Biochemist: At the centre of this site is a leucine on a helix of the target, a RelE/ParE family toxin of a type II toxin-antitoxin system from Prolixibacteraceae.

The target sequence is: MKVSYSKQFIKDIKKYPQFKNKMKEIIADFQNAESLLNISHIKKLQSTTDNDYRLRVGNFRIGFSKNENTIFFKRFLHRKDIYKYFP

The starting nanobody is: QVQLQESGGGLVQPGGSLRLSCIASGRTSSIYYMGWFRQVPGKERTFVSGINLSSGRTYYVNSVKGRFTISRDRAKNTVYLQMNSLKPEDTAVYYCAAEASTPSEIYWGQGTQVTVSS

The two are predicted to dock like this:
């Protein structure tokens, strides 16, 4: 699948350099996947506008959307914060 | 809407075999990928196997490679999971899943219990 990133996602990731290698693995997994079903720990969110999803990464969450074959990473936040700021 | 119905779970001894089936019904025309996940109590669902319905390309988690085989019957809107050489660690509720492309949606079955015990 094709992968793109929001400016806010990039800022979020820079706050947690300890996840740099794990994030590279996750991005590669999405690039090599044919479907979200190739990836564990994804949850579809109820959405009124976008097709938004959440991926669990330990105590953190990635918020992203999917349109056709394109993944748009939007947020990387601790589980206690993701519900406040994503979608 | 899409409904997924699993069958074929049960109790089996270590080294035994089971074949799971999943039948898709409803608006299935945009479904392009189907697969199997499993869940043990207290943990999240994890990927087991998947298949692209058009190309027939298959995917497996490493722990089941060589033991499990996913296949499809396109005429029946059905996918199968042949599980051979079953181990106690394969004990879980197995869920069928499907992804539709237009709009992007993920559908889940109700699950079928697989128990591997002596």
């Amino acid at each position: 699948m094709k992968v793109s990133y929001s400016k806010q996602f990039i800022k979020d990731i820079k706050k947690y350099p300890q996840f740099k290698n794990k994030m590279k693995e996750i991005i590669a997994d999405f690039q090599n996947a044919e479907s979200l079903l190739n990836i564990s720990h994804i949850k579809k969110l109820q959405s009124t506008t976008d097709n938004d999803y959440r991926l669990r990464v330990g105590n953190f969450r990635i918020g992203f959307s999917k349109n056709e074959n394109t993944i748009f990473f939007k947020r990387f936040l601790h589980r206690k914060d993701i519900y406040k700021y994503f979608p | 809407q899409v409904q997924l119905q699993e069958s074929g779970g049960g109790l089996v001894q270590p080294g035994g075999s089971l074949r799971l089936s999943c039948i898709a019904s409803g608006r299935t025309s945009s479904i392009y990928y189907m697969g199997w996940f499993r869940q043990v109590p207290g943990k999240e669902r994890t990927f087991v196997s998947g298949i692209n319905l058009s190309s027939g390309r298959t995917y497996y988690v490493n722990s089941v490679k060589g033991r499990f085989t996913i296949s499809r019957d396109r005429a029946k809107n059905t996918v199968y999971l042949q599980m051979n050489s079953l181990k106690p660690e394969d004990t879980a509720v197995y869920y069928c899943a499907a992804e539709a492309s237009t709009p992007s949606e993920i559908y889940w079955g109700q699950g079928t219990q697989v128990t591997v015990s002596s």

What surrounds that leucine?

Structural biologist: Target L37 meets binder Y33, F37, F47, A97, E99 and I106, numbered sequentially rather than by an antibody scheme. All structures and binding changes here are computed, not measured. The reference is our best design so far, initially this one.

Biochemist: In CDR2, binder N52 touches and hydrogen-bonds to target E34. Any binding benefit from N52->R?

Structural biologist: No predicted benefit, no harm, so the reference stays. Arginine makes a salt bridge to E34, but binder Y32 loses its bond to that residue's backbone. The two effects may cancel.

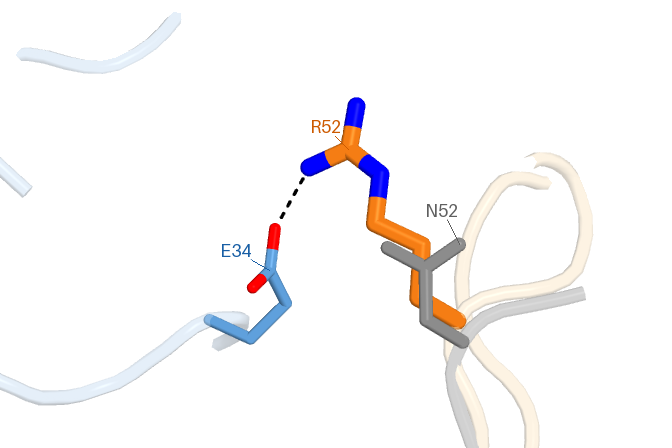
N52->R beside target E34, with the old side chain gray, the new one orange and the target blue. Dashes in these pictures mark polar contacts in a single prediction; the text goes by what most predictions agree on, which may be fewer bonds.

Biochemist: CDR1's Y32 bonds to target E34's backbone and rests on S35, while CDR3's A97 touches target L37. Which binds more strongly, Y32->F with A97->M, or the reference?

Structural biologist: The reference, by a wide predicted margin. The variant has no reliable bound arrangement. Methionine might crowd L37, but I can't separate the replacements.

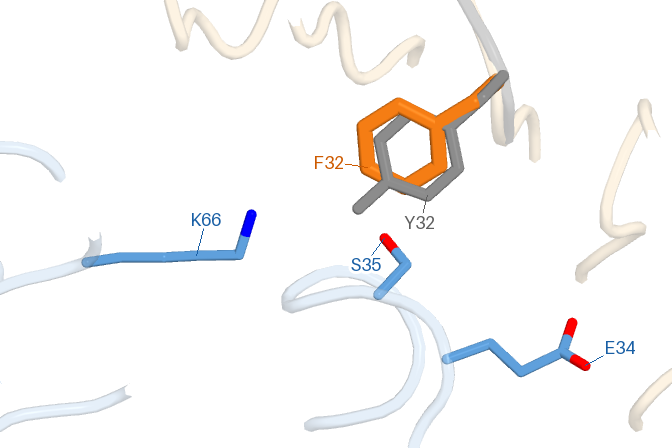
Y32->F laid onto the earlier pose, with target E34, S35 and K66.

Biochemist: CDR1's Y33 lies against target S35, L37 and N38, hydrogen-bonding to the last. Would Y33->H improve our hit?

Structural biologist: No, it's predicted to be a lateral change, so tyrosine stays. Histidine still covers S35 and L37 and bonds to target E34 and N38. A smaller polar ring apparently does a similar job.

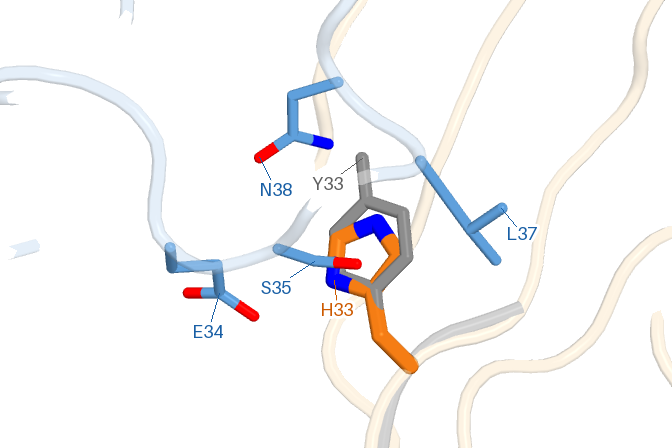
Y33->H with target E34, S35, L37 and N38.

Biochemist: CDR3's E105 forms a salt bridge with target K44. True or false: E105->N changes binding very little.

Structural biologist: False; predicted binding improves, and this becomes the reference. Asparagine leans on K44, and binder residues 104 and 105 gain backbone hydrogen bonds to target Y53. A better-seated loop may outweigh losing the salt bridge and some packing by binder Y33 and F47.

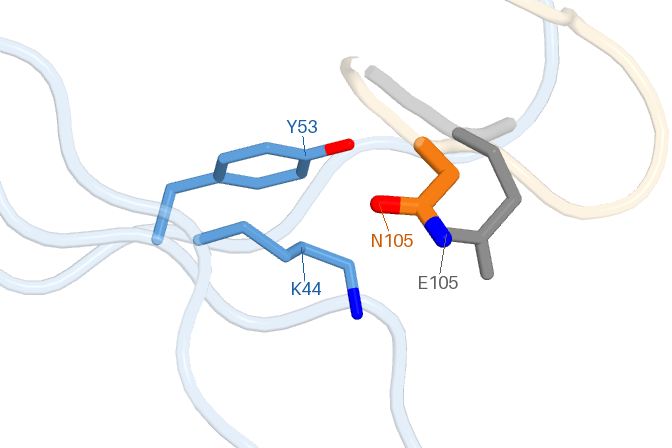
E105->N with target K44 and Y53.

Biochemist: CDR3's E99 bonds to target S35 and the L36 backbone, touches L36 and L37, and pairs with K66. Say we engineer in E99->M. Gain, loss, or no real change?

Structural biologist: A large predicted loss, with no dependable placement of the binder. Methionine can't reproduce the carboxylate's hydrogen bonds or charge pairing, which probably anchor the loop.

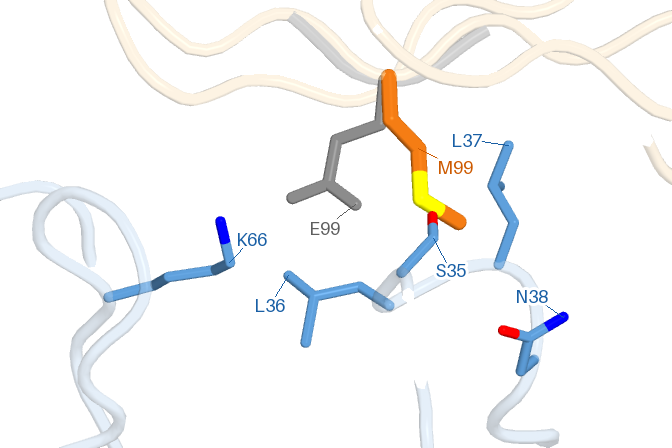
E99->M laid onto the earlier pose, with target S35, L36, L37, N38 and K66.

Biochemist: Binder A97 sits against target L37. Any benefit from A97->G?

Structural biologist: Yes, a predicted benefit, and G97 joins N105 in the reference. Glycine hardly reaches L37, but binder framework residue W108 now does, and the binder's S104 backbone bonds to target N51. Removing the methyl may let the leucine settle differently, although some contacts disappear, including binder E44's salt bridge to target R56.

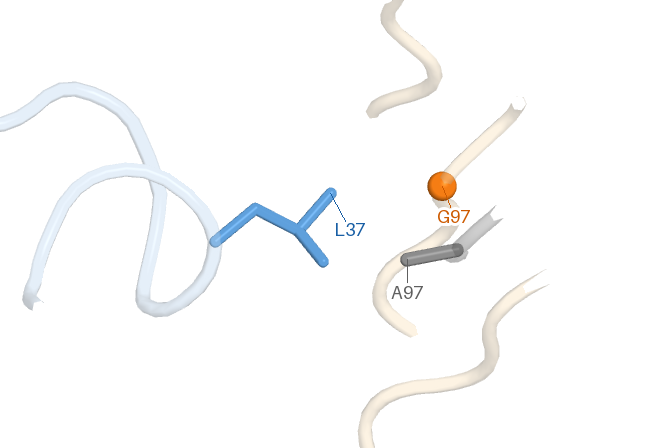
A97->G with target L37.

Biochemist: CDR3's S104 nestles against target N51 and Y53, bonding to both through its backbone and to Y53 through its hydroxyl. How does S104->T rank against the reference?

Structural biologist: The reference is predicted to bind far more strongly. Threonine's backbone bonds to target K44 and Y53, but the hydroxyl bond goes, as does binder N105's bond to Y53. The added methyl probably disturbs a close fit.

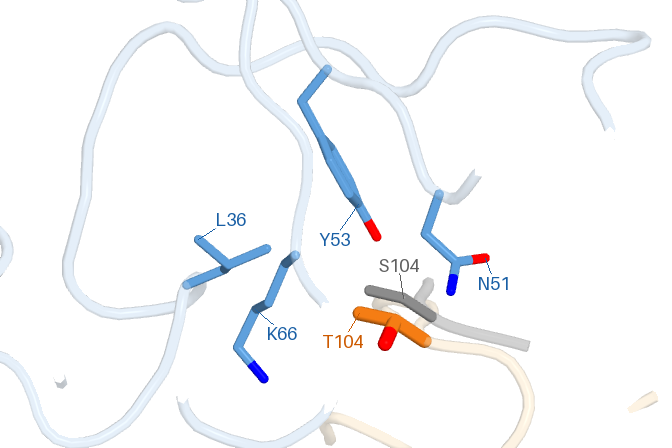
S104->T with target L36, N51, Y53 and K66.

Biochemist: CDR1's M34 has no consistent contact with the target. Would switching to M34->V be an improvement?

Structural biologist: No, a sideways move in the predictions, so methionine stays. Valine doesn't engage the target either. Binder S104's backbone bond to target N51 is lost, apparently at little cost.

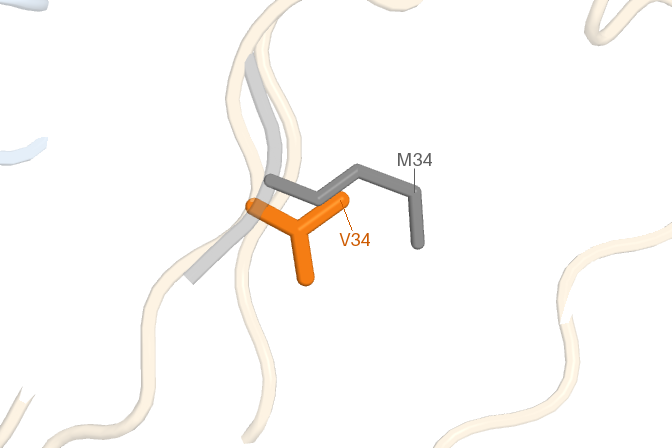
M34->V, with no target residue close enough to draw.

Biochemist: Binder Y33 now covers target E34, S35 and L37, while CDR3's A98 only grazes L37. True or false: Y33->W with A98->P makes little difference.

Structural biologist: False; predicted binding deteriorates sharply, and no convincing complex emerges. Tryptophan could be too bulky, or proline could distort the base of CDR3. Either or both may be responsible.

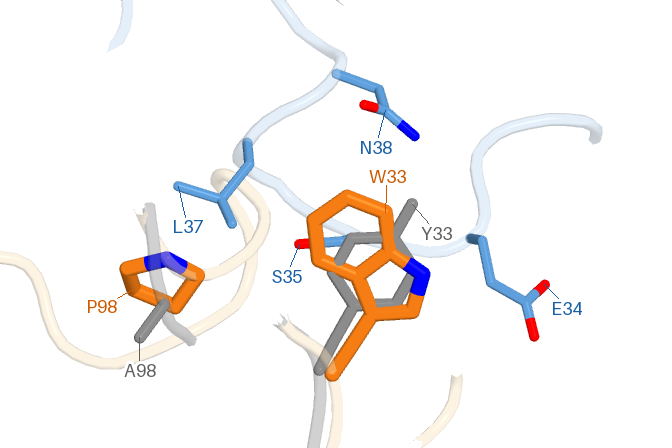
Y33->W and A98->P laid onto the earlier pose, with target E34, S35, L37 and N38.

Biochemist: Binder N105 touches target K44, and its backbone bonds to target Y53. Suppose we introduce N105->M. Gain, loss, or neither?

Structural biologist: A large loss in modelled binding. Methionine finds no lasting contact, and neighbouring S104 lets go of target N51. A long hydrophobic side chain seems ill suited to this polar edge.

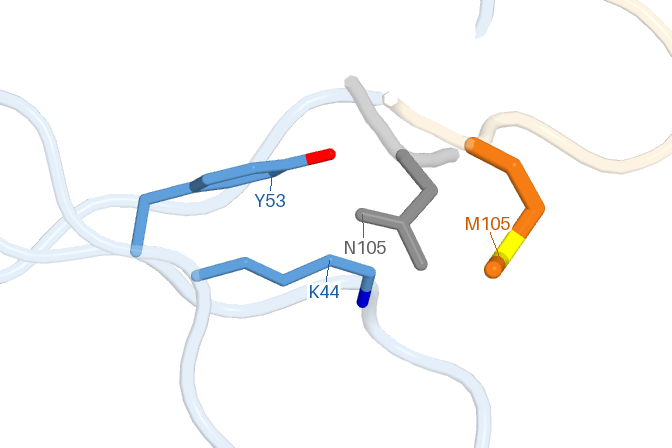
N105->M with target K44 and Y53.

Biochemist: Together, binder S104 and N105 engage target K44, N51 and Y53. Any benefit from S104->P with N105->T?

Structural biologist: None. The pair is a serious predicted liability. Proline merely brushes K44 and N51, and threonine has no stable partner. Proline lacks both a hydroxyl and a backbone NH, which may matter, but this design doesn't isolate it.

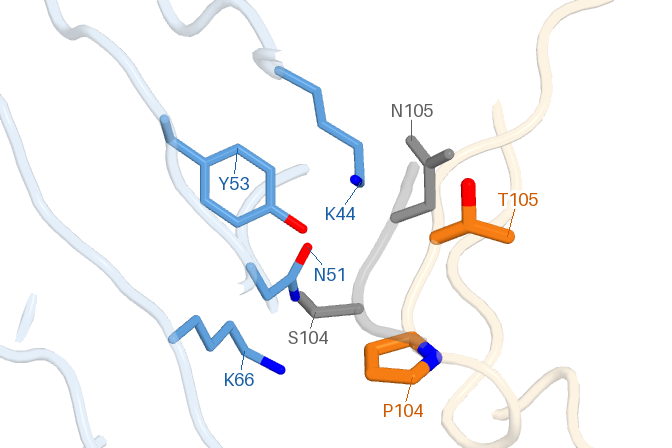
S104->P and N105->T with target K44, N51, Y53 and K66.

Biochemist: Then rank N105->T alone, replacing the asparagine that meets target K44 and Y53.

Structural biologist: The reference is expected to bind much more strongly. Threonine only skims both residues, so it is damaging even without the proline. Branching close to the backbone may disfavor the loop shape that asparagine allows.

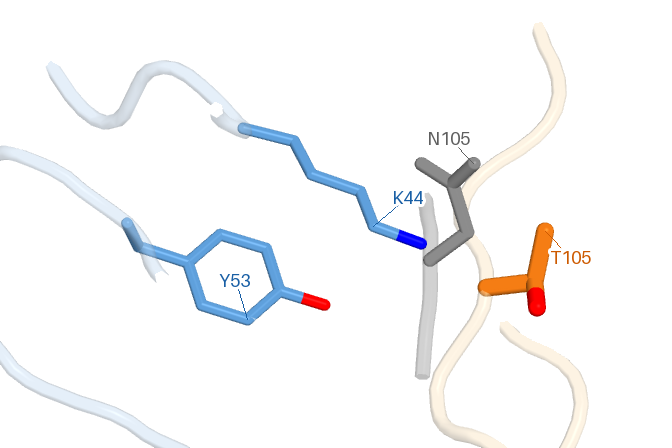
N105->T with target K44 and Y53.

Biochemist: N105->D keeps the shape of the binder residue lying against target K44 and bonding to Y53, but adds a charge. Would it improve our hit?

Structural biologist: No, a major predicted setback. Aspartate forms a salt bridge with K44 but lacks the backbone bond to Y53, just as glutamate, methionine and threonine do. I infer that backbone placement matters more here than charge pairing.

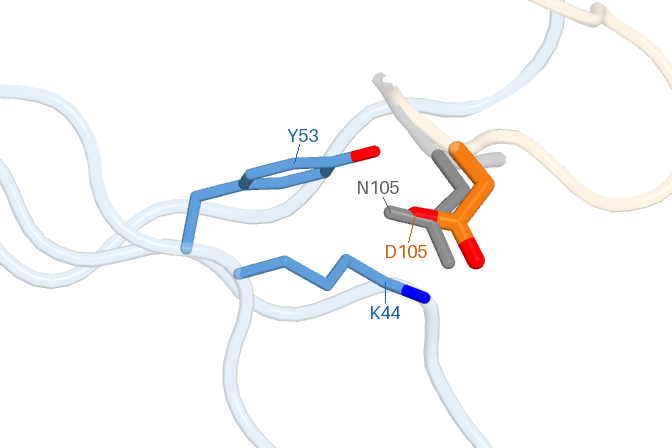
N105->D with target K44 and Y53.

Biochemist: Binder G97 scarcely meets target L37, and CDR3's I106 presses on target L36 and L37. True or false: G97->A with I106->Y changes binding very little.

Structural biologist: False; computed binding deteriorates. Alanine touches L37 again and tyrosine meets both leucines, but the binder shifts and its E99 loses the bond to L36's backbone. The combined bulk may displace it. Since this also undoes a favorable replacement, tyrosine's share is unclear.

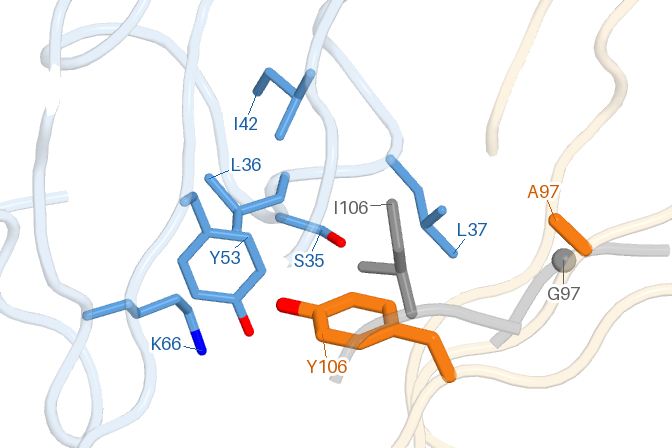
I106->Y and G97->A with target S35, L36, L37, I42, Y53 and K66.

Biochemist: CDR2's Y59 touches and bonds to target E34, while binder E99 links target S35, L36 and K66. Say we build in Y59->F and E99->D. Gain, loss, or no real change?

Structural biologist: A large predicted loss. Phenylalanine lies against target E34 and N38 without the hydrogen bond. Aspartate keeps the S35 bond but misses L36's backbone and K66, probably because it is shorter. Both replacements could contribute.

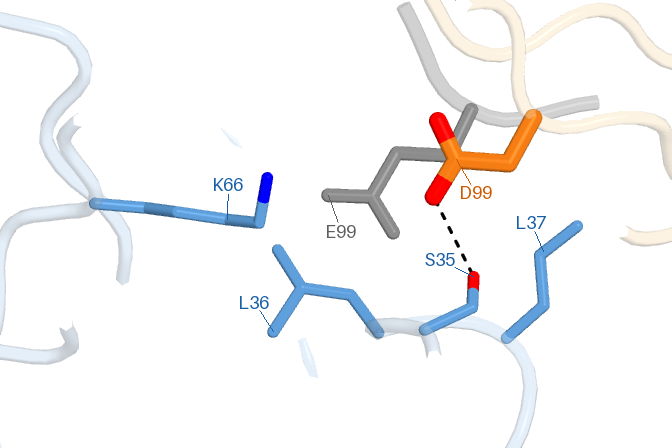
E99->D with target S35, L36, L37 and K66.

Biochemist: Back to the binder pair facing target K44, N51 and Y53. Any benefit from S104->W with N105->F?

Structural biologist: None; predicted binding is far weaker. Tryptophan lands on target E68 and N69 instead, and phenylalanine makes no persistent contact. Together the large rings seem unable to preserve the loop's hydrogen bonding to Y53.

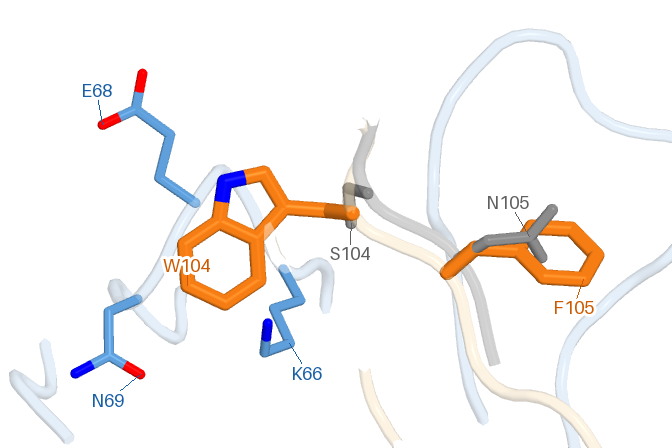
S104->W and N105->F with target K66, E68 and N69, the old binder laid onto the new pose.

Biochemist: In the current reference, binder Y32 bonds to target K66, and binder N52 hardly reaches target E34. Which binds more strongly, Y32->F with N52->R, or the reference?

Structural biologist: The variant is predicted to be stronger and becomes the reference. Arginine forms a salt bridge with E34 and bonds to its backbone, while phenylalanine only brushes E34 and K66. Arginine's reach and charge are a plausible explanation, but alone it makes no difference in the starting design, so the credit belongs to the pair in this background.

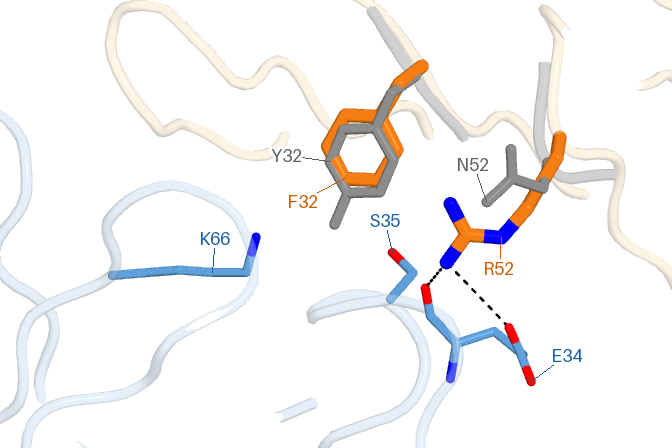
Y32->F and N52->R with target E34, S35 and K66.

Biochemist: Binder I106 now fits against target L36, L37 and I42. Would swapping to I106->P improve the hit?

Structural biologist: No, a severe predicted setback, without a trustworthy bound structure. Proline probably gives up hydrophobic coverage and constrains the backbone beside binder S104 and N105.

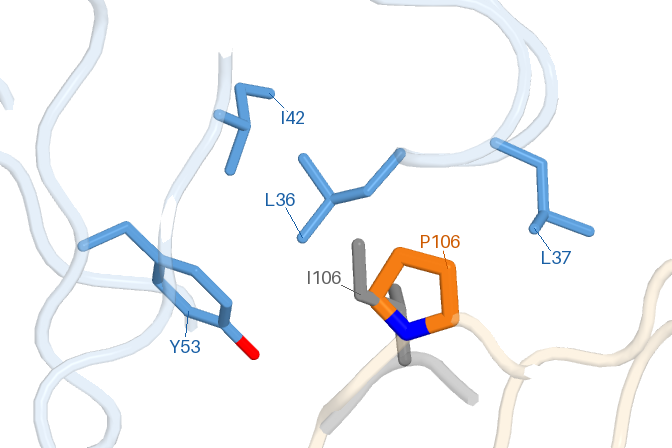
I106->P laid against target L36, L37, I42 and Y53.

Biochemist: Which design comes out best overall?

Structural biologist: The one carrying Y32->F, N52->R, A97->G and E105->N. It is predicted to bind far better than the start, with a confidently modelled interface.

Its sequence is: QVQLQESGGGLVQPGGSLRLSCIASGRTSSIFYMGWFRQVPGKERTFVSGIRLSSGRTYYVNSVKGRFTISRDRAKNTVYLQMNSLKPEDTAVYYCGAEASTPSNIYWGQGTQVTVSS

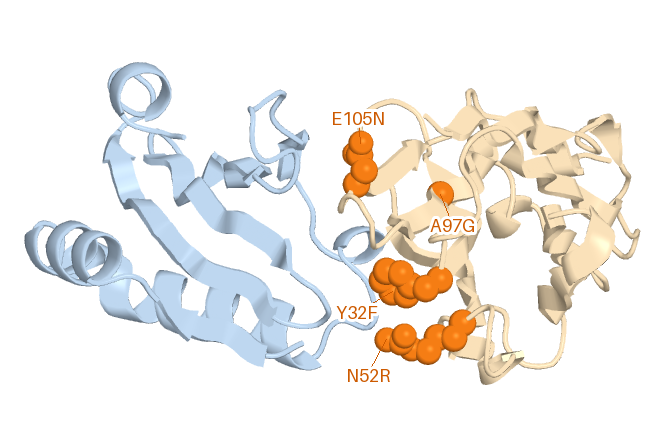
The final complex, with the target pale blue, the binder pale orange and side chains that differ from the start as orange spheres.

Biochemist: So what does this target want from a binder?

Structural biologist: The predictions favor a hydrophobic cradle for target L37, made from binder Y33, F37, I106 and W108, with glycine at 97 apparently leaving room. Histidine is tolerated at 33 in the starting design, and isoleucine at 106 also covers target L36 and I42.

Around that cradle, they favor well-placed polar groups. Binder E99 has the length and charge to join target S35, the L36 backbone and K66. Binder R52, favored together with F32, joins Y59 in holding target E34. A small serine at 104 and a neutral asparagine at 105 keep CDR3 bonded to target Y53.

They argue against methionine at 99, threonine at 104, proline at 106, and combinations that add bulk around target L37. At 105, they disfavor hydrophobic, branched and acidic alternatives, even when an acid offers a salt bridge to target K44.